User: What is the target, and where does the binder sit?

Expert: The target is glycine cleavage system H protein from Chitinophagaceae. The site is a patch of strands with exposed hydrophobic side chains, bordered by loops and helices that carry polar and charged groups.

User: Here is the target sequence: MKNSPAPEDNLYYTHDHEWVRFQGQIAYVGICTFKLTGIRQIHDVEFTSTEAMKKRGEIVAVLHYESYRIPIHMPVDGEILGFNEKLSGENRNIFLQQSEQNKWVALIVPAIPHQNDGLLSPEQYQTKTKPFI

And the starting minibinder: MSRREERRREREEMLAYVIEAMRSFREVLEEIREEMKKDNGGGDDEEVERYIGRLDKKMDRILERYEEALR

Here is the predicted structure of the unmutated complex.
Amino acid sequence: MKNSPAPEDNLYYTHDHEWVRFQGQIAYVGICTFKLTGIRQIHDVEFTSTEAMKKRGEIVAVLHYESYRIPIHMPVDGEILGFNEKLSGENRNIFLQQSEQNKWVALIVPAIPHQNDGLLSPEQYQTKTKPFI
Amino acid sequence: MSRREERRREREEMLAYVIEAMRSFREVLEEIREEMKKDNGGGDDEEVERYIGRLDKKMDRILERYEEALR
């Protein structure tokens, strides 16, 4: 159990190696370094439309490297505010050089009520143990 | 709880949410602005502000829906 109130209490993970960091009513959605294993470049990115509410599990973006497709999904229901500019144009390789905490793909406004069901704490993610199915 | 009290509570909760969302959004925009400036040369400040402006517009549309729900 944690001994202090820390910003890490706002960081969660999915079983698909994505992370979400809540900052009040806004959240960053990102990708864990493990999911990018062996990916040396990002050749293209497909982004989903931001016009509709998204359900948890819907695709946010797909990163392409050679024949690999790396999808990133909504970790919770919500609306997409926008995408990380580093994933556009010539800045894609800078994205790969970022620390995991800075490998965010999208900004979202999570739906109310705030949904943490099915998300993993950092401790749970590290053990790779699914707490429940 | 009466229907009137439930509606008042719902409006108050939505208003509180909007206020907190605005505060959170401003904090996030500053973090993003700082990160983009670290990665860019000085000549990209206009791109940073255009990007920030797009986020502002999207957030405005979301908040407009909440405002309509408060009516």

How do they fit together?

Expert: All structures and binding outcomes here are computed, and none has been measured. The binder lays two helices across the site. Its Phe25, Val28, Ile32, Leu55, Met59 and Ile62 cover a patch formed largely by the target's Ile26, Tyr28, Leu81, Leu107 and Val109. Around the rim, binder Asp39, Arg54 and Arg65 form salt bridges with target Lys86, Glu85 and Glu79, respectively.

User: Is the Y66R variant a weaker or stronger partner for the target?

Expert: Stronger, the prediction suggests. On the binder's second helix, Tyr66 only grazes target Val109. Arginine rests against that residue, forms a salt bridge with target Glu79 and hydrogen-bonds to the backbone of Val109 and Pro110. A long, positive hydrogen-bond donor seems well suited to this acidic edge. This variant becomes the current lead.

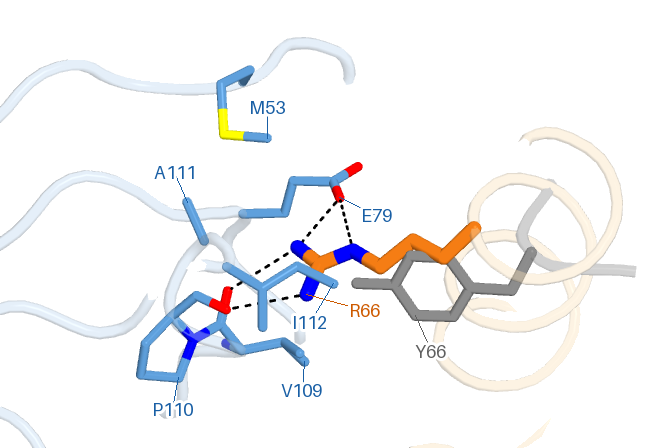
Y66R beside target Glu79, Val109 and Pro110, with the old side chain gray, the new one orange and target residues blue. Here and below, any dashes link polar atoms that lie close in one sampled model; only those that persist from model to model count as bonds in the text.

User: By your best estimate, does Y17H+E31H+L55W+R61Q strengthen, weaken or preserve binding?

Expert: It weakens it greatly, by this estimate. In the current lead, binder Tyr17 lies against target Gln25 and Ile112, Glu31 hydrogen-bonds to target Gln23 and Tyr28, and Leu55 meets target Leu81, while Arg61 has no lasting contact. The variant cannot be placed reliably. Tryptophan may crowd the core, but no mutation can be singled out.

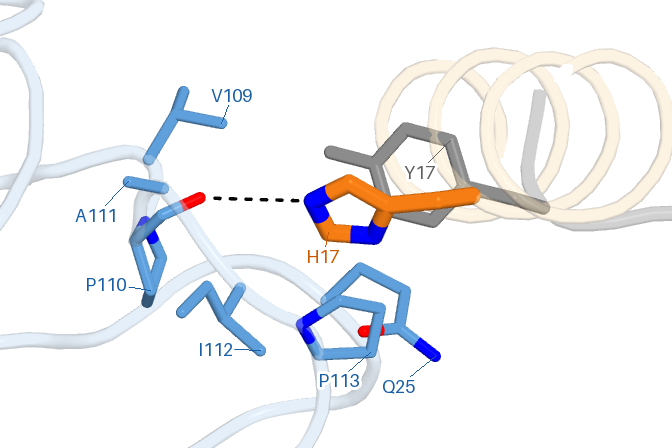
Y17H near target Gln25 and Ile112.

User: Is binding better after E20P+S24E+F25G+M59Y, or not?

Expert: No, it is predicted to be far worse. The binder loses Ser24's hydrogen bonds to the target backbone at Gln23 and Gln25, Phe25's packing against target Ile26 and Leu81, and Glu20's light touch on target Gln25. Tyr59 keeps methionine's partners, but the binder shifts. Proline and glycine may also destabilise the first helix.

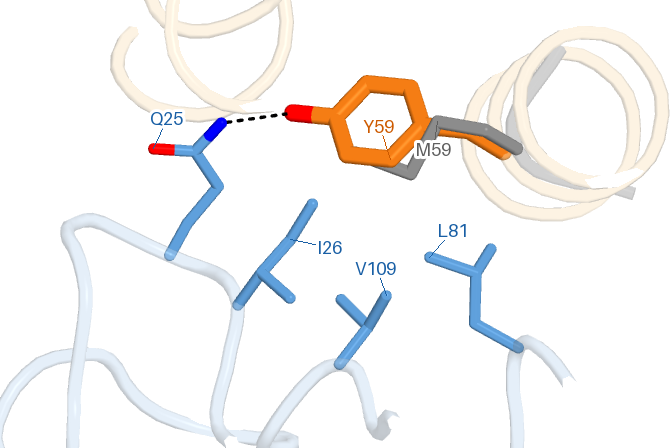
M59Y among target Ile26, Leu81 and Val109.

User: Categorise V28Q+M36R+L55I+K58E: affinity-enhancing, affinity-reducing or affinity-neutral.

Expert: Strongly affinity-reducing, as modelled, with no dependable bound structure. In the current lead, binder Val28 nestles among target Gln23, Ile26, Tyr28 and Leu107, Met36 touches target Glu85, and Leu55 and Lys58 meet target Leu81. Glutamine plausibly suits that largely greasy patch poorly, and glutamate cannot donate Lys58's hydrogen bond to the backbone of target Thr50.

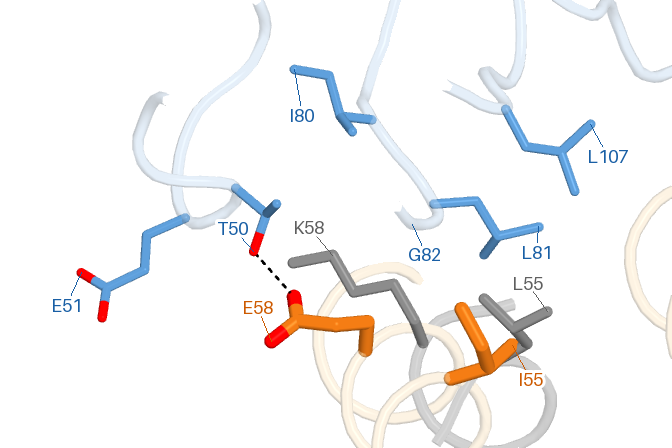
K58E and L55I near target Thr50, Glu51 and Leu81.

User: What is the expected binding outcome of Y17L?

Expert: Probably diminished binding. The binder's Leu17 still lies against target Gln25 and adds a hydrogen bond through its own backbone, but tyrosine's contact with target Ile112 disappears. Binder Glu35 gains packing against target Lys86, yet the longer reach of the ring apparently matters more.

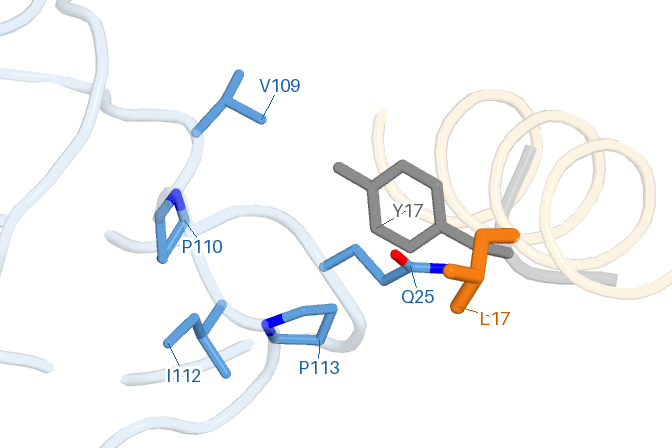
Y17L beside target Gln25 and Ile112.

User: Verdict on Y17F+E31W+M36Y+L55I?

Expert: Highly detrimental, by prediction. Binder Trp31 trades glutamate's hydrogen bonds to target Gln23 and Tyr28 for packing against Tyr28, Asn102 and Trp104. Tyr36 loses methionine's contact with target Glu85, Ile55 only brushes target Leu81 and Leu107, and Phe17 keeps target Gln25 but exchanges Ile112 for Pro113. The added aromatic surface does not appear to repay these losses.

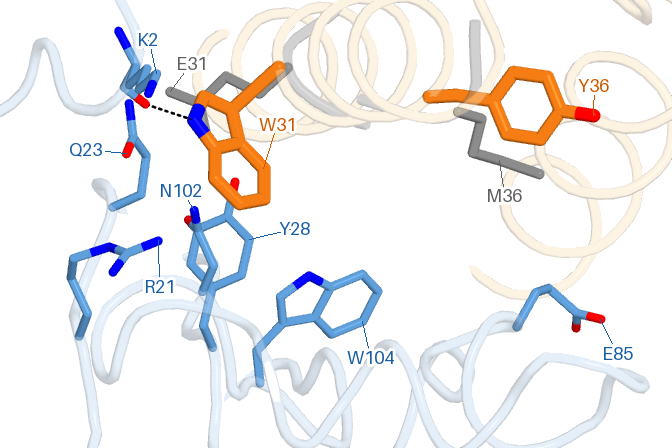
E31W and M36Y with target Gln23, Tyr28, Glu85 and Trp104.

User: Does V28H+E35G+D39N+L55K make a weaker or stronger partner?

Expert: Much weaker, it appears from the prediction, which leaves the binder's position uncertain. In the current lead, binder Glu35 and Asp39 pair with target Lys86, and Glu35 also hydrogen-bonds to target Trp104. The variant removes both negative charges and puts polar side chains at the binder's hydrophobic positions 28 and 55. Either change could be costly.

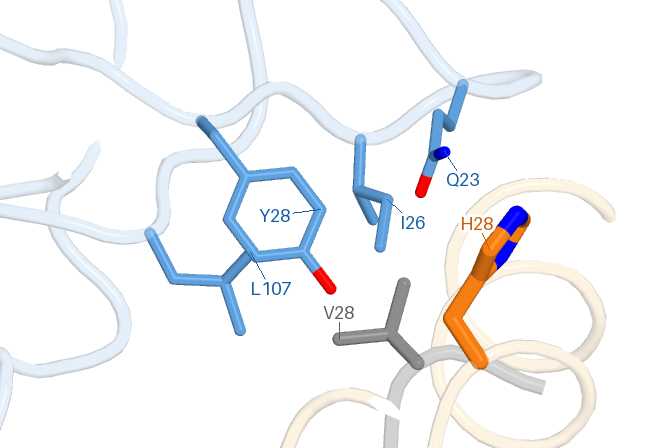
V28H among target Gln23, Ile26, Tyr28 and Leu107.

User: Would you estimate that L55F alone strengthens, weakens or preserves binding?

Expert: It weakens it sharply, by this estimate. Binder Phe55 touches target Leu81 just as leucine does, but the binder as a whole sits differently. The likely inference is that the larger, rigid ring does not fit the original arrangement.

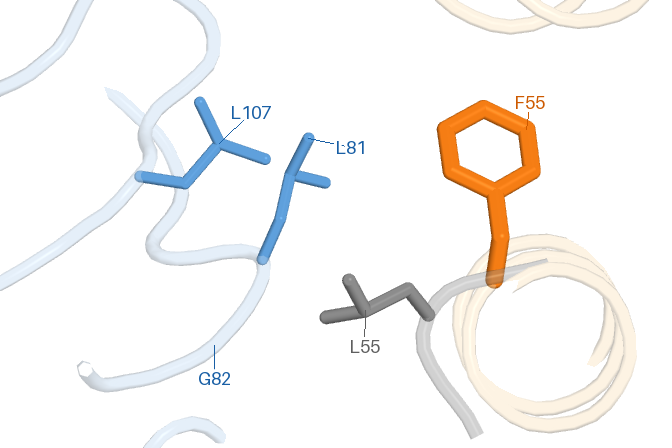
L55F beside target Leu81, Gly82 and Leu107.

User: Is binding better after S24D, or not?

Expert: Not better; it is predicted to be about unchanged. Binder Asp24 keeps serine's hydrogen bond to the backbone of target Gln25 and its contact with Gly24, while the hydrogen bond to Gln23 gives way to packing. Either short polar side chain seems to suit this turn. The current lead remains the Y66R variant.

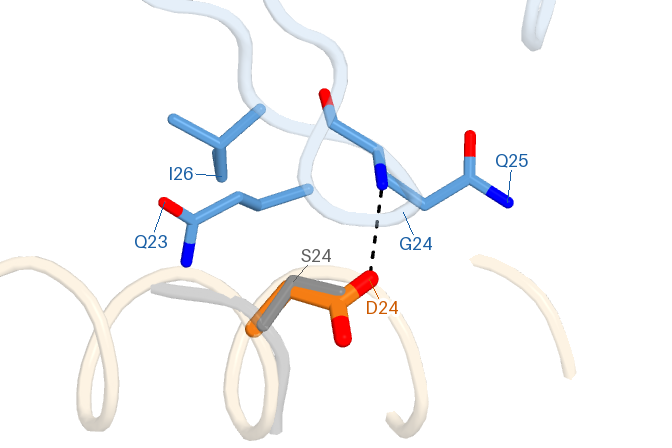
S24D against target Gln23, Gly24 and Gln25.

User: How would you categorise Y17F+D39L+Y51D+R61I?

Expert: As strongly affinity-reducing in the prediction, which yields no trustworthy complex. Binder Tyr51 normally hydrogen-bonds to the backbone of target Phe83 and leans on Glu85. Aspartate is much shorter and might repel that glutamate, while Leu39 cannot form a salt bridge with target Lys86. Each mutation's share is unknown.

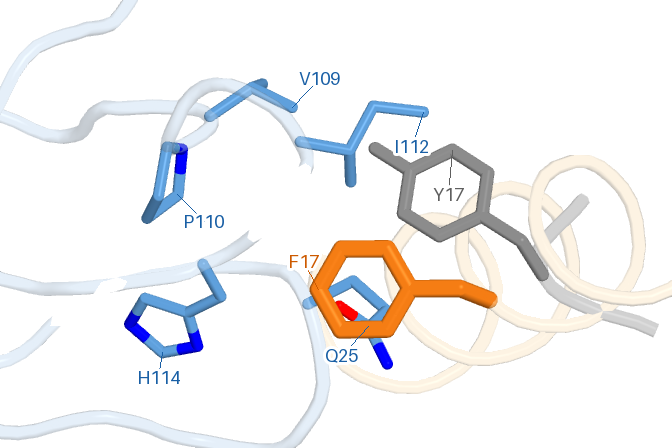
Y17F near target Gln25 and Ile112, with the variant laid onto the earlier design's pose.

User: What outcome is expected for R66G?

Expert: Probably greatly diminished binding, with no convincing placement on the target. Glycine has no side chain to replace binder Arg66's links to target Glu79, Val109 and Pro110, and it may loosen the helix too. This single mutation supports the value of arginine here.

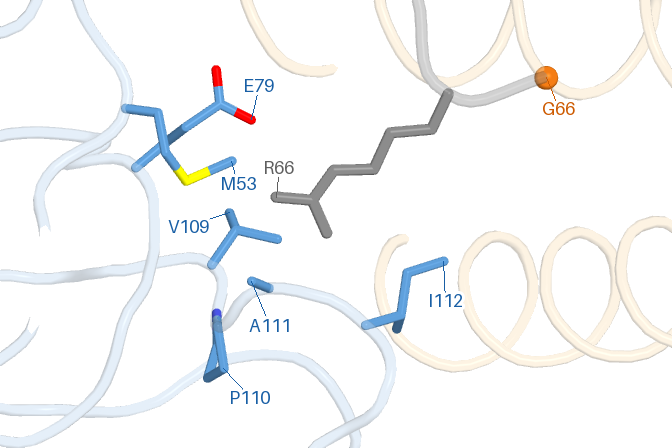
R66G near target Glu79, Val109 and Pro110, superimposed on the earlier design's pose.

User: Verdict on Y17E+E20Y+K58Y+I62Q?

Expert: Very detrimental, as computed, and the new contacts cannot be read reliably. The binder gives up Tyr17's ring, Lys58's amine beside target Thr50, and Ile62's hydrophobic surface against target Glu79, Leu81 and Val109. Those losses seem likelier causes than replacing Glu20, which only skims the target.

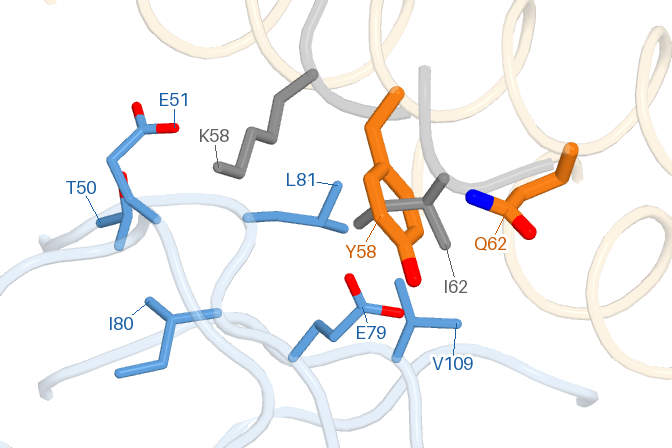
K58Y and I62Q near target Thr50, Glu79 and Leu81, overlaid on the earlier design's pose.

User: Is E31D+D39T+Y51W+I62E a weaker or stronger partner?

Expert: Far weaker, by prediction. No clear binding geometry emerges, so the reasons are tentative. Binder Glu62 would put a negative charge beside target Glu79, Asp31 may fall short of target Gln23 and Tyr28, Thr39 has no charge to offer target Lys86, and Trp51 lacks tyrosine's hydroxyl for the backbone of target Phe83.

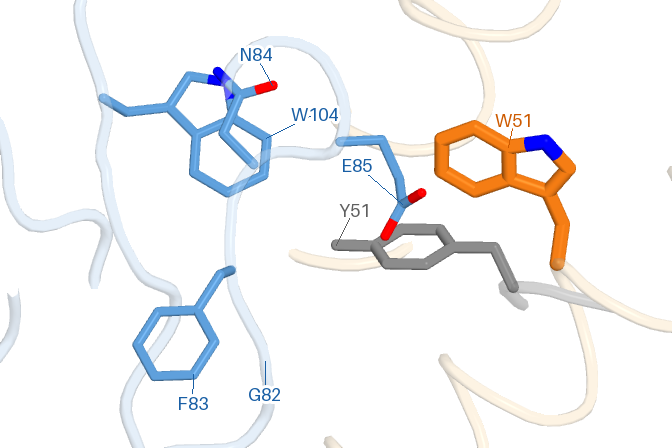
Y51W near target Phe83, Glu85 and Trp104, placed on the earlier design's pose.

User: What is your best estimate for S24A+E35D+L55I+R61N?

Expert: It weakens binding greatly, by this estimate, and the binder finds no well-defined position. Ala24 lacks serine's hydroxyl for bonding to the target backbone, Asp35 has less reach toward target Lys86 and Trp104, and Ile55 branches differently from leucine beside target Leu81. Modest changes may add up, though their effects cannot be separated.

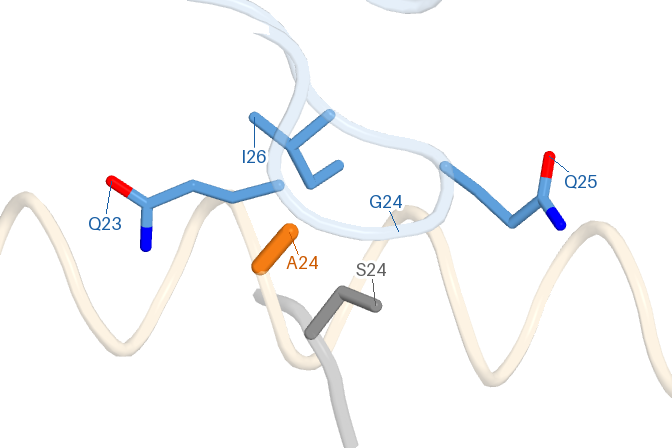
S24A near target Gln23, Gly24 and Gln25, mapped onto the earlier design's pose.

User: Is binding better after M22K+I52L+M59F+I62T?

Expert: Not better; roughly the same, as modelled. Binder Phe59 keeps target Ile26 and Leu81 but loses Val109. Thr62 keeps target Glu79 and Val109, though both it and binder Leu55 lose target Leu81. New packing of binder Ser24 against target Ile26, and binder Ile32 against target Tyr28, may compensate. Positions 22 and 52 make no persistent contact before or after. The current lead stays.

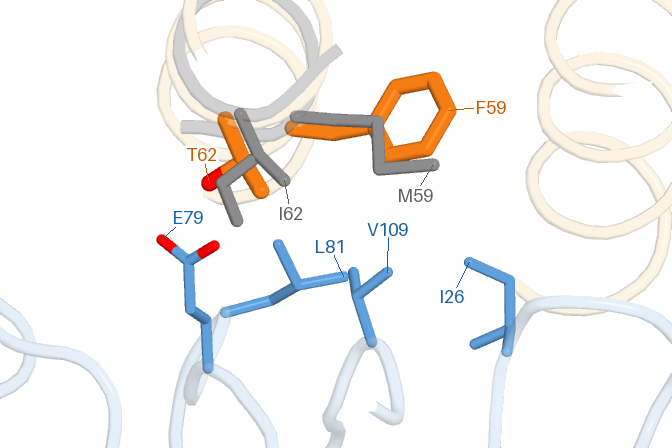
M59F and I62T with target Ile26, Glu79, Leu81 and Val109.

User: Categorise R11K+S24D+G42L+G43Y.

Expert: Affinity-enhancing, by prediction. The binder's loop glycines have no stable hold on the target, whereas Leu42 reaches target Asn91 and Ile94, and Tyr43 lies against target Glu85 and hydrogen-bonds to the backbone of Lys86. Binder Ile32 also gains contact with target Tyr28. Position 11 stays off the interface, and Asp24 makes the same contacts as in the roughly neutral S24D variant. The loop is therefore the likeliest source of the gain, although neither loop mutation is tested alone. This variant becomes the current lead.

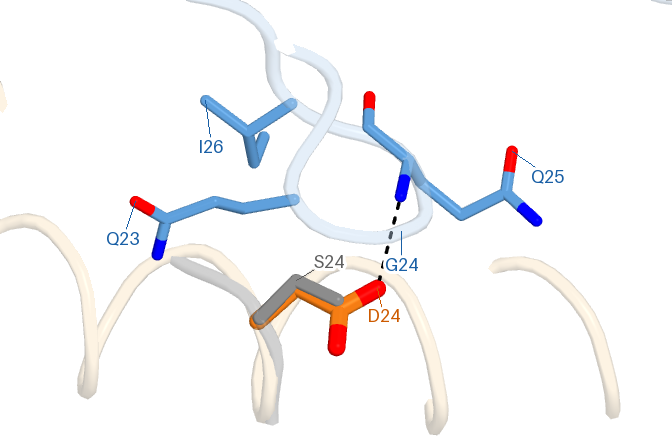
S24D beside target Gln23, Gly24, Gln25 and Ile26.

User: Which design comes out best overall?

Expert: The one carrying R11K+S24D+G42L+G43Y+Y66R, which has a confidently modelled interface and is predicted to bind better than the start: MSRREERRREKEEMLAYVIEAMRDFREVLEEIREEMKKDNGLYDDEEVERYIGRLDKKMDRILERREEALR

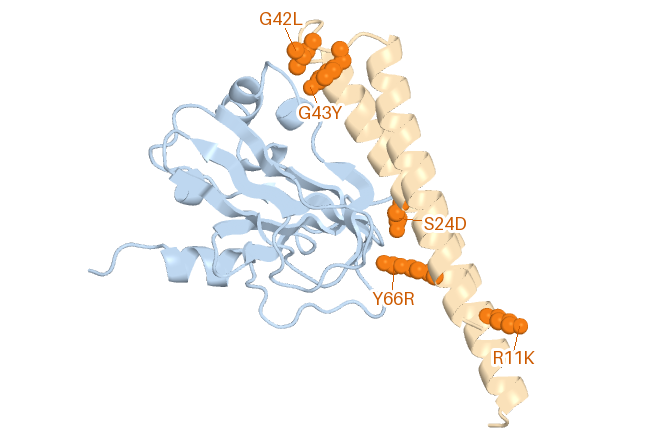
The final complex, with the target pale blue, the binder pale orange and side chains that differ from the start as orange spheres.

User: What does this target want from a binder?

Expert: The predictions favor a closely fitted hydrophobic core, with binder Phe25, Val28, Ile32, Leu55, Met59 and Ile62 covering the strands around target Ile26, Tyr28 and Leu81. Leucine looks safest at 55, while 59 and 62 tolerate phenylalanine and threonine in one combination.

At the rim, they favor complementary charges: binder Arg66 and Arg65 for target Glu79, Arg54 for target Glu85, and Glu35 and Asp39 for target Lys86. They also favor keeping the binder's Tyr17 for packing, a short polar residue at 24, and the hydrogen bonds of Glu31, Tyr51 and Lys58. Leucine and tyrosine at loop positions 42 and 43 appear to extend the interface usefully.

Single mutations argue against phenylalanine at 55, leucine at 17 and glycine at 66. Less directly, the combined variants argue against charges in the core, helix-breaking residues along the binding face, and trading rim hydrogen bonds or salt bridges for bulk.